A tyrosine, flanked by an alanine, an arginine and an isoleucine, marks the helical site on this target, a methionine ABC transporter ATP-binding protein from Streptomyces. The binder is a 77-residue minibinder. All structures and binding effects here are computed, and only experiments could confirm them.

Target sequence: MLSADPKAVRSLLTRYASLRIAQAERSTPRTTKELADVSRRLCAMTGATDVRDAIERADALLSAARRMGTKTACGDDCVSRAA

Starting design: GPAPFAVIAADGDKVFFYDDDDVIVAVGDDGTPVLIVRNEHADEVIARLREKLSSNWEIKAVRDGDRTFIKITKLPQ

Computed backbone of the complex, before any changes:
């Protein structure tokens, strides 16, 4: 299992979320198949056995990566926040 | 302290930025913002989005287990 890249995990999780929203509006065989494929890839990337576990691991990974980035950022005084 | 809600695209191509561990913000395949939040924060996040976004934006949300997925789509005029 390769160490998960936060950008790749975020991309897969985002695609999963988008497909779930699309499916809730209109379920089609295409969205169902795409959801299954994205779920499989997300599980593989996070080391999970099902998509619920994969989402928990993805969230934890992205939270940890954010904290590492904050730790290496310019501290509390350096806030680059879009208003 | 409570995390500030980053600027949401108000007119065109501005990128949404959120500075909080409890909200993941990304751009979907179609270029639209997608937020992934825990259910306990979903109502507050949606309320903030409605405050910041013009009426030309649609907010769609789907609860999925312990998370709510929120997609923000700019409607055609």
């Amino acid at each position: 299992m390769l160490s998960a890249d936060p950008k790749a995990v975020r991309s897969l999780l985002t695609r999963y979320a988008s497909l779930r929203i699309a499916q809730a509006e209109r379920s089609t065989p295409r969205t169902t198949k795409e959801l299954a494929d994205v779920s499989r890839r997300l599980c593989a990337m996070t080391g999970a056995t099902d998509v619920r576990d994969a989402i928990e691991r993805a969230d934890a990974l992205l939270s940890a990566a954010r904290r590492m980035g904050t730790k290496t950022a310019c501290g509390d005084d350096c806030v680059s926040r879009a208003a | 302290g409570p995390a500030p809600f980053a600027v949401i695209a108000a007119d065109g191509d501005k990128v949404f930025f959120y500075d909080d561990d409890d909200v993941i913000v990304a751009v979907g395949d179609d270029g639209t913002p997608v937020l992934i939040v825990r259910n306990e924060h979903a109502d507050e996040v949606i309320a903030r989005l409605r405050e910041k976004l013009s009426s030309n934006w649609e907010i769609k949300a789907v609860r999925d287990g312990d998370r709510t997925f929120i997609k923000i789509t700019k409607l055609p005029q």

The tyrosine is target Y16. Binder strands lie against it and its neighbors, while charged binder residues reach target E56, D59, R66 and R67. Each design adds replacements to the incumbent, the best design so far, which is initially the starting sequence.

Design 1 makes T32R, P33R and F69Y, and is predicted to bind much more weakly. Binder F69, on strand 6, rests against target Y16, A17, R20 and I21, whereas the two strand 4 positions have no lasting contact. The model cannot place the variant reliably. A hydroxyl may be costly in this largely nonpolar contact, though adjacent arginines could also disturb strand 4.

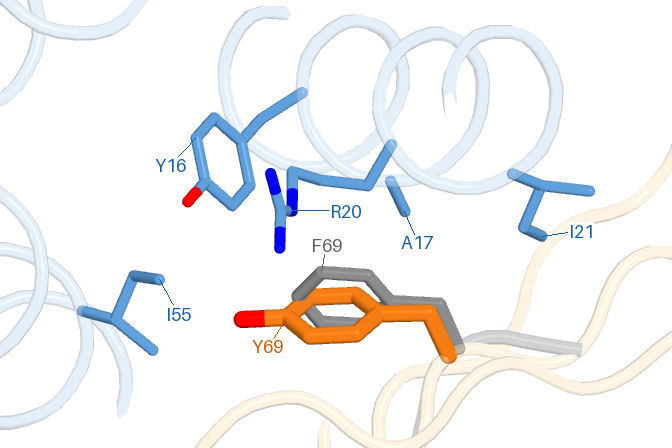
Binder F69Y, with the old side chain gray, the new one orange, and target Y16, A17, R20 and I21 blue. Here and below, any dashes link polar atoms that lie close in one sampled model; the text follows the consensus of the predictions, so the two can differ.

With A26T, D64Y and F69R, design 2 is far less likely to bind, by the model. Its placement is uncertain, so only the old contacts offer clues. Binder A26 lies against target R10 and T14, and binder D64 hydrogen-bonds to target Y16 and forms a salt bridge with R20. Removing that acid while introducing a positive charge near R20 plausibly turns attraction into repulsion.

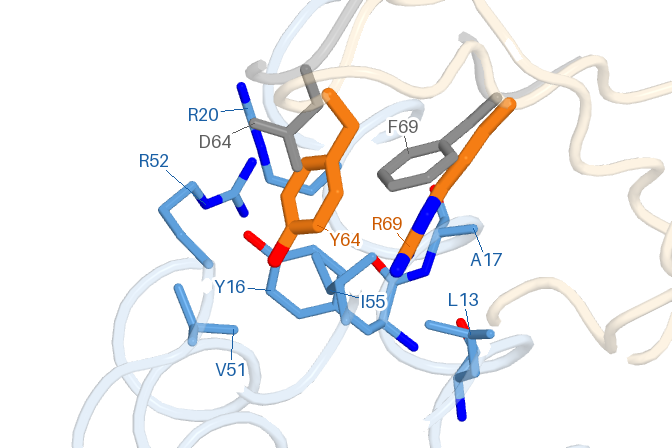
F69R and D64Y, overlaid on the incumbent's pose, near target Y16, A17 and R20.

Design 3 carries F16R, V34F and F69I and is predicted to bind more tightly. On strand 4, binder V34 reaches only target T14, but the phenylalanine ring extends across T14, A17, S18 and I21. Binder I69 keeps the partners of F69, so an aromatic ring seems unnecessary there, and binder position 16 has no steady contact either way. The pose shifts: binder R63 gains a backbone hydrogen bond to target R20, while binder D29, I36 and K60 lose target R15, A17 and I21, respectively. Broader nonpolar coverage may explain the gain, although no replacement is tested alone. All three pass into the new incumbent.

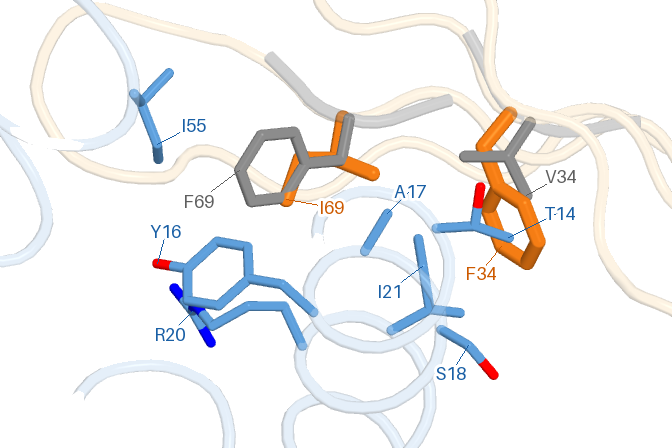
F69I and V34F beside target T14, Y16, A17, S18, R20 and I21.

D21L, R48K and I69H make up design 4, for which much weaker binding is predicted. No dependable pose emerges. Leucine cannot keep the salt bridges from binder loop residue D21 to target R66 and R67, and histidine brings polar atoms to where isoleucine meets target A17 and I21. Either seems a likelier cause than the conservative change at binder R48, a helix residue outside the interface.

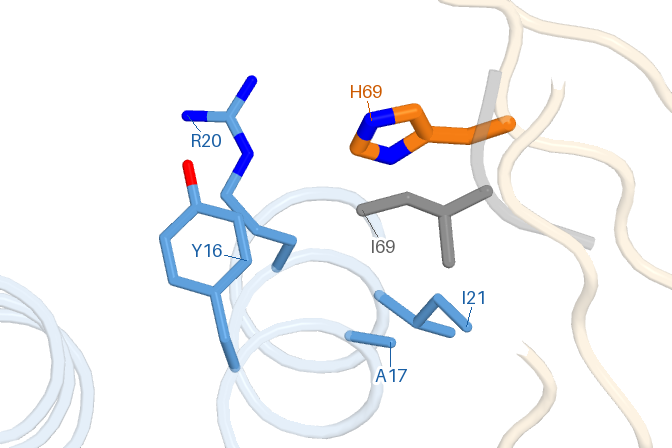
I69H with target Y16, A17, R20 and I21.

Design 5, with V7Y, V25W and V27N, is less likely to bind, by the model. On strand 3, binder W25 retains the backbone hydrogen bond to target R10 and adds contact with target C74, but N27 loses the backbone bond that valine makes to target T14. Binder position 7 stays out of contact. The pose shifts, bringing binder R67 to rest on target D59. The added packing may not make up for a less well anchored strand.

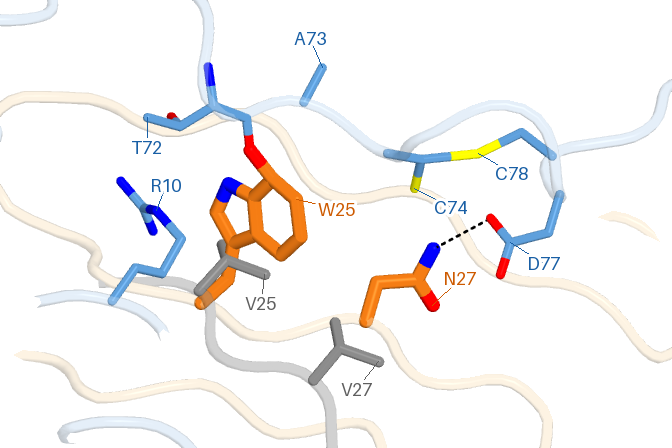
V25W and V27N near target R10 and C74, with the incumbent overlaid on the new pose.

Design 6 combines D19Y, V62K and R67N and is predicted to bind far more weakly. In the incumbent, binder D19 pairs with target R10, binder R67 pairs with target E56 and D59, and binder V62 sits against target I21 and A24. The variant's pose is unresolved, but it removes complementary charges and puts a charge on a nonpolar patch, and any of these changes could hurt.

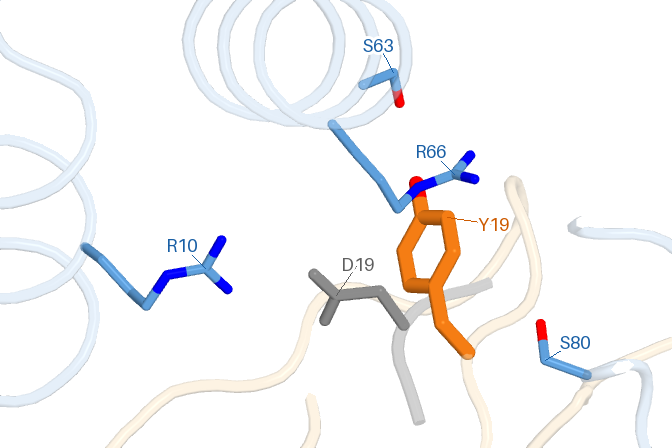
D19Y, superimposed on the incumbent's pose, with target R10, S63 and R66.

G28T, D29S and D64E leave design 7 much less likely to bind, by the model. No trustworthy pose is available. Glutamate keeps the charge of binder D64, but its extra carbon may spoil the fit to target Y16 and R20. Alternatively, threonine may crowd the spot where binder G28 grazes target T14. Binder D29 has no stable contact to lose.

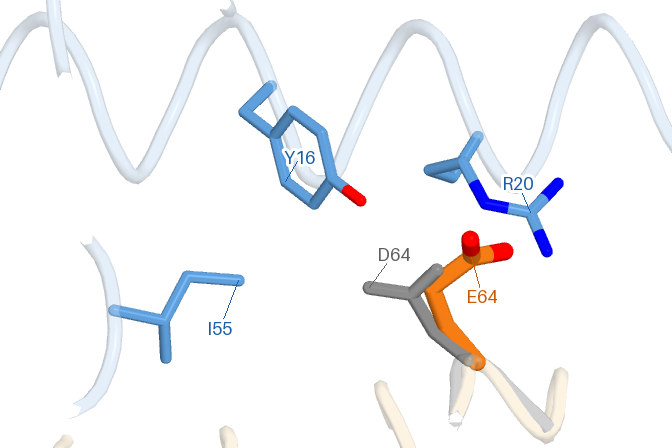
D64E, placed on the incumbent's pose, beside target Y16, R20 and I55.

Design 8 introduces F34Q, K60Q and I69W, and its predicted binding is much weaker. Glutamine replaces both the binder ring that covers target T14, A17, S18 and I21 and the binder lysine that pairs with target E25. Tryptophan may also be too bulky for the space beside target Y16. Without a reliable pose, these remain possibilities.

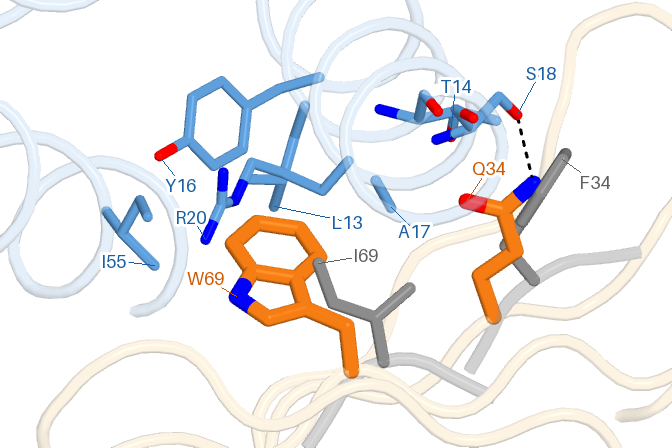
I69W and F34Q among target T14, Y16, A17, S18 and R20.

For design 9, the replacements are I24V, P33R and I69H, and the model again finds binding far less likely. The complex is poorly defined. Valine shortens a strand 3 side chain that touches target L13 and D59, while binder P33 has no steady partner. Histidine at binder position 69 is shared with design 4, which suggests, without proving, that polarity is unwelcome there.

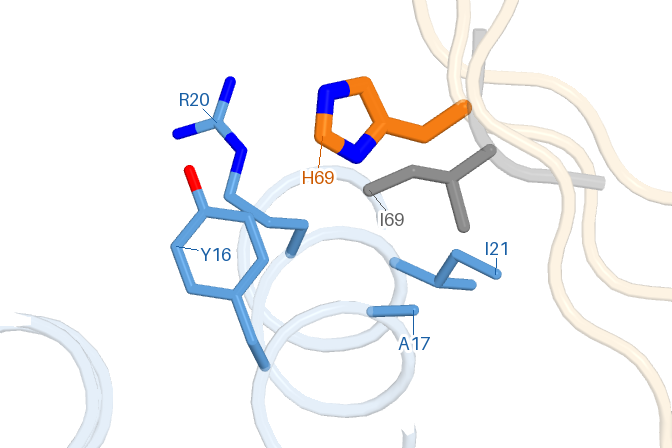
I69H facing target Y16, A17, R20 and I21.

Design 10, carrying F5Y, V7A and K60V, is predicted to bind about as tightly as the incumbent, which stays. Binder positions 5 and 7 make no lasting contact. On strand 5, valine gives up the lysine's salt bridge to target E25 and only brushes I21 and E25 in a shifted pose. That bridge appears dispensable, making K60Q a less likely explanation for design 8.

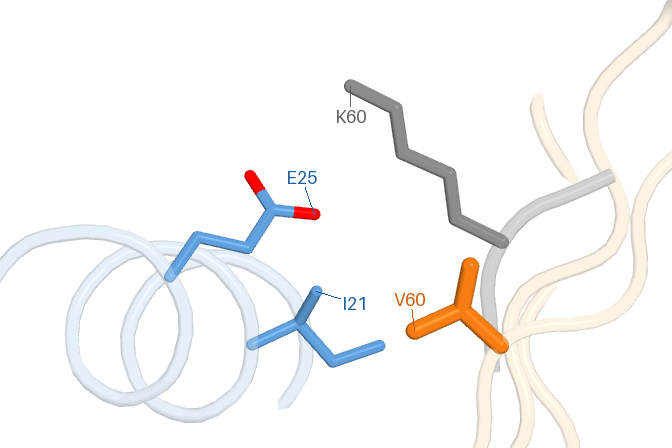
K60V next to target I21 and E25.

A6R, D19E and N39Q, in design 11, leave predicted binding about the same and are not kept. Binder E19 preserves the salt bridge to target R10 and adds one to target R66, which the shorter aspartate merely rests against. The other positions remain outside the interface. An extra charge pair on a loop may earn little because water competes for both partners.

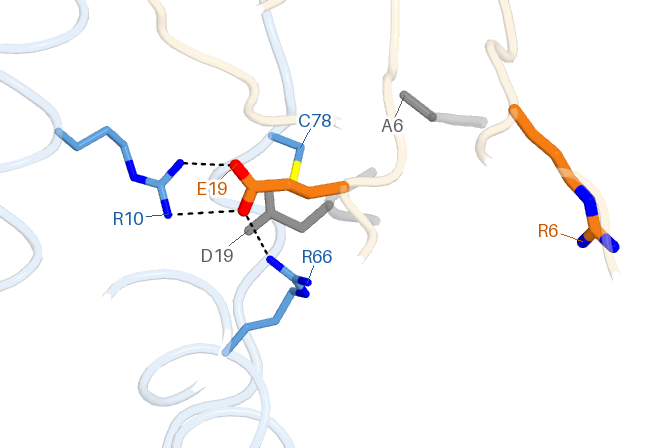
D19E and A6R with target R10, R66 and C78, the incumbent superimposed on the new pose.

Design 12 makes A26L, S55P and A61S, and is predicted to bind more tightly. On strand 3, binder A26 touches only target T14, whereas leucine reaches R10, L13 and T14. Binder S61 now grazes target I21, and binder position 55 stays out of contact. Nearby, binder K60 regains target I21 and binder V62 gains target R20. Leucine plausibly fills spare room against the helix, though proline could also help by stiffening its loop. This design becomes the incumbent.

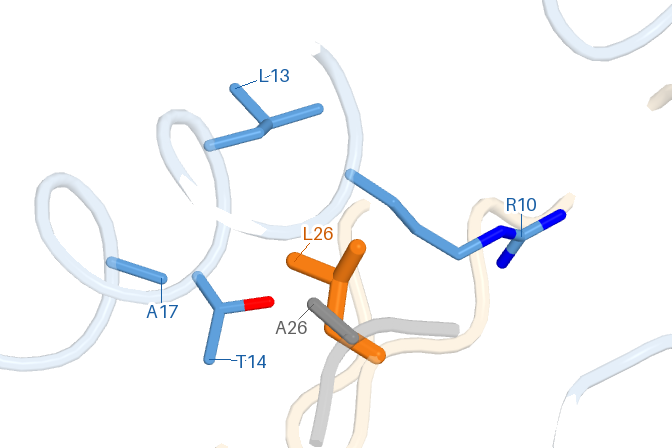
A26L against target R10, L13, T14 and A17.

With V15I, P33A and K71Q, design 13 is about as likely to bind as the incumbent, by the model, and is set aside. On strand 6, glutamine leans on target I21 just as lysine does, so this contact probably depends on side-chain carbons more than on charge. Binder positions 15 and 33 have no steady partners before or after.

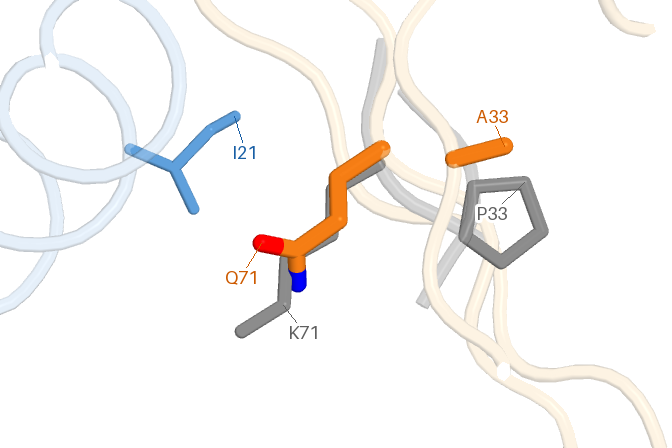
K71Q and P33A, shown with target I21.

Design 14 joins D20P and G28A to K71Q, with little change in predicted binding. Binder D20 only skims target R66, and proline gains a backbone hydrogen bond to it without evident benefit. Binder A28 stays in marginal contact with target T14, and Q71 again holds target I21. The incumbent stands.

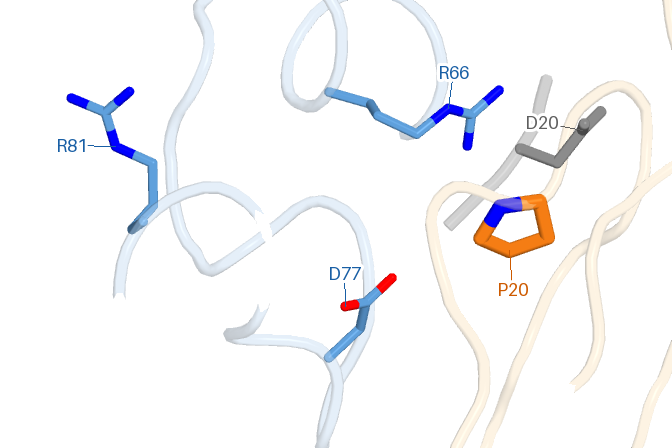
D20P near target R66, D77 and R81.

In design 15, A10E, K14R and D21S give essentially unchanged predicted binding and are not carried forward. Binder positions 10 and 14 stay off the interface. Serine loses the aspartate's salt bridge to target R66 and, as the pose shifts, lightly touches target D59, S63 and R66. This loop charge seems optional, which points further toward I69H as the problem in design 4.

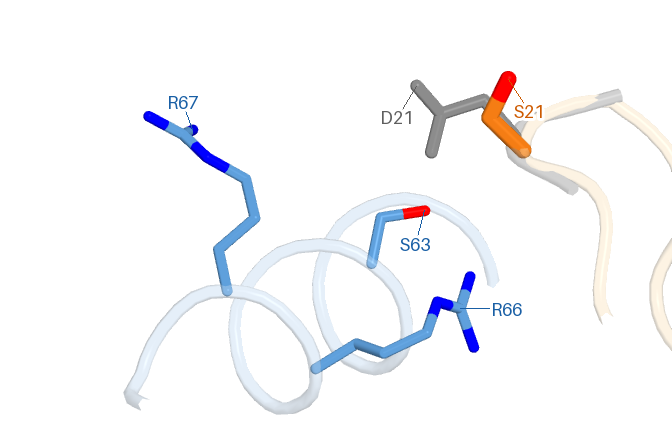
D21S alongside target S63, R66 and R67.

Design 16 has R16H, L26S and V62Q and is predicted to bind much more weakly. The model settles on no clear arrangement. Serine is too small to cover target R10, L13 and T14 as binder L26 does, and glutamine brings a polar amide to where binder V62 meets target R20, I21 and A24. Since binder R16 has no regular contact, lost nonpolar packing is the likelier cause.

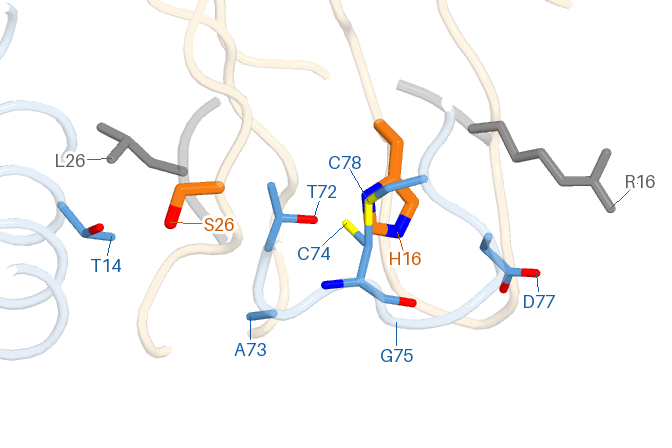
L26S and R16H, overlaid on the incumbent's pose, with target T14, C74 and D77.

F17M, L26H and D64W make design 17 far less likely to bind, by the model. Its pose is also uncertain. Histidine puts a polar ring in the leucine's place beside target L13, and tryptophan cannot reproduce the salt bridge from binder D64 to target R20. Binder F17 has no steady target contact, though replacing it might affect the fold.

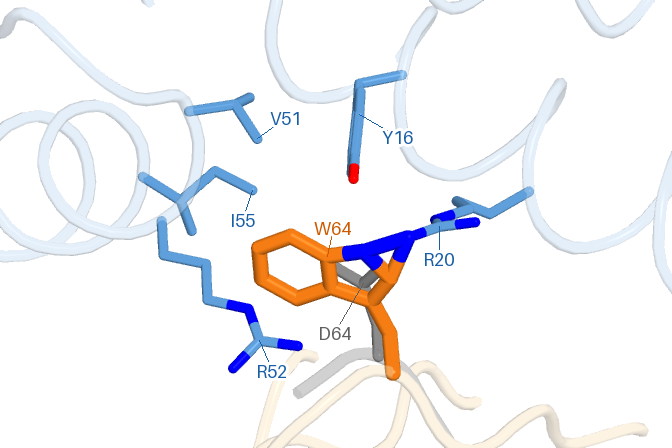
D64W near target Y16, R20, R52 and I55.

The best overall is design 12, predicted to bind much more tightly than the start. It carries F16R, A26L, V34F, S55P, A61S and F69I.

Final design: GPAPFAVIAADGDKVRFYDDDDVIVLVGDDGTPFLIVRNEHADEVIARLREKLSPNWEIKSVRDGDRTIIKITKLPQ

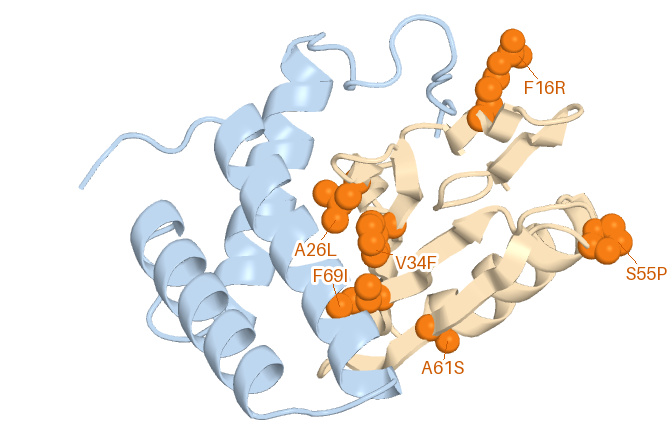
The whole final complex, with the target pale blue, the binder pale orange, and side chains that differ from the start as orange spheres.

The predictions favor a binder that lays nonpolar side chains along the target helix from R10 to A24: leucine at binder position 26, phenylalanine at 34, valine at 62 and isoleucine at 69, where phenylalanine makes the same contacts. They also favor keeping binder D64 against target Y16 and R20, binder R67 against target E56 and D59, and the backbone of strand 3 bonded to the helix. Because replacements always come in groups, these individual preferences are inferences.

Charges at binder positions 21, 60 and 71 appear optional, and extra loop bonds to target R66 bring no predicted gain. The changes to avoid, by the model, are polar or charged side chains at binder positions 26, 34, 62 and 69, an oversized ring at 69, and replacement of the aspartate at 64, possibly even by glutamate.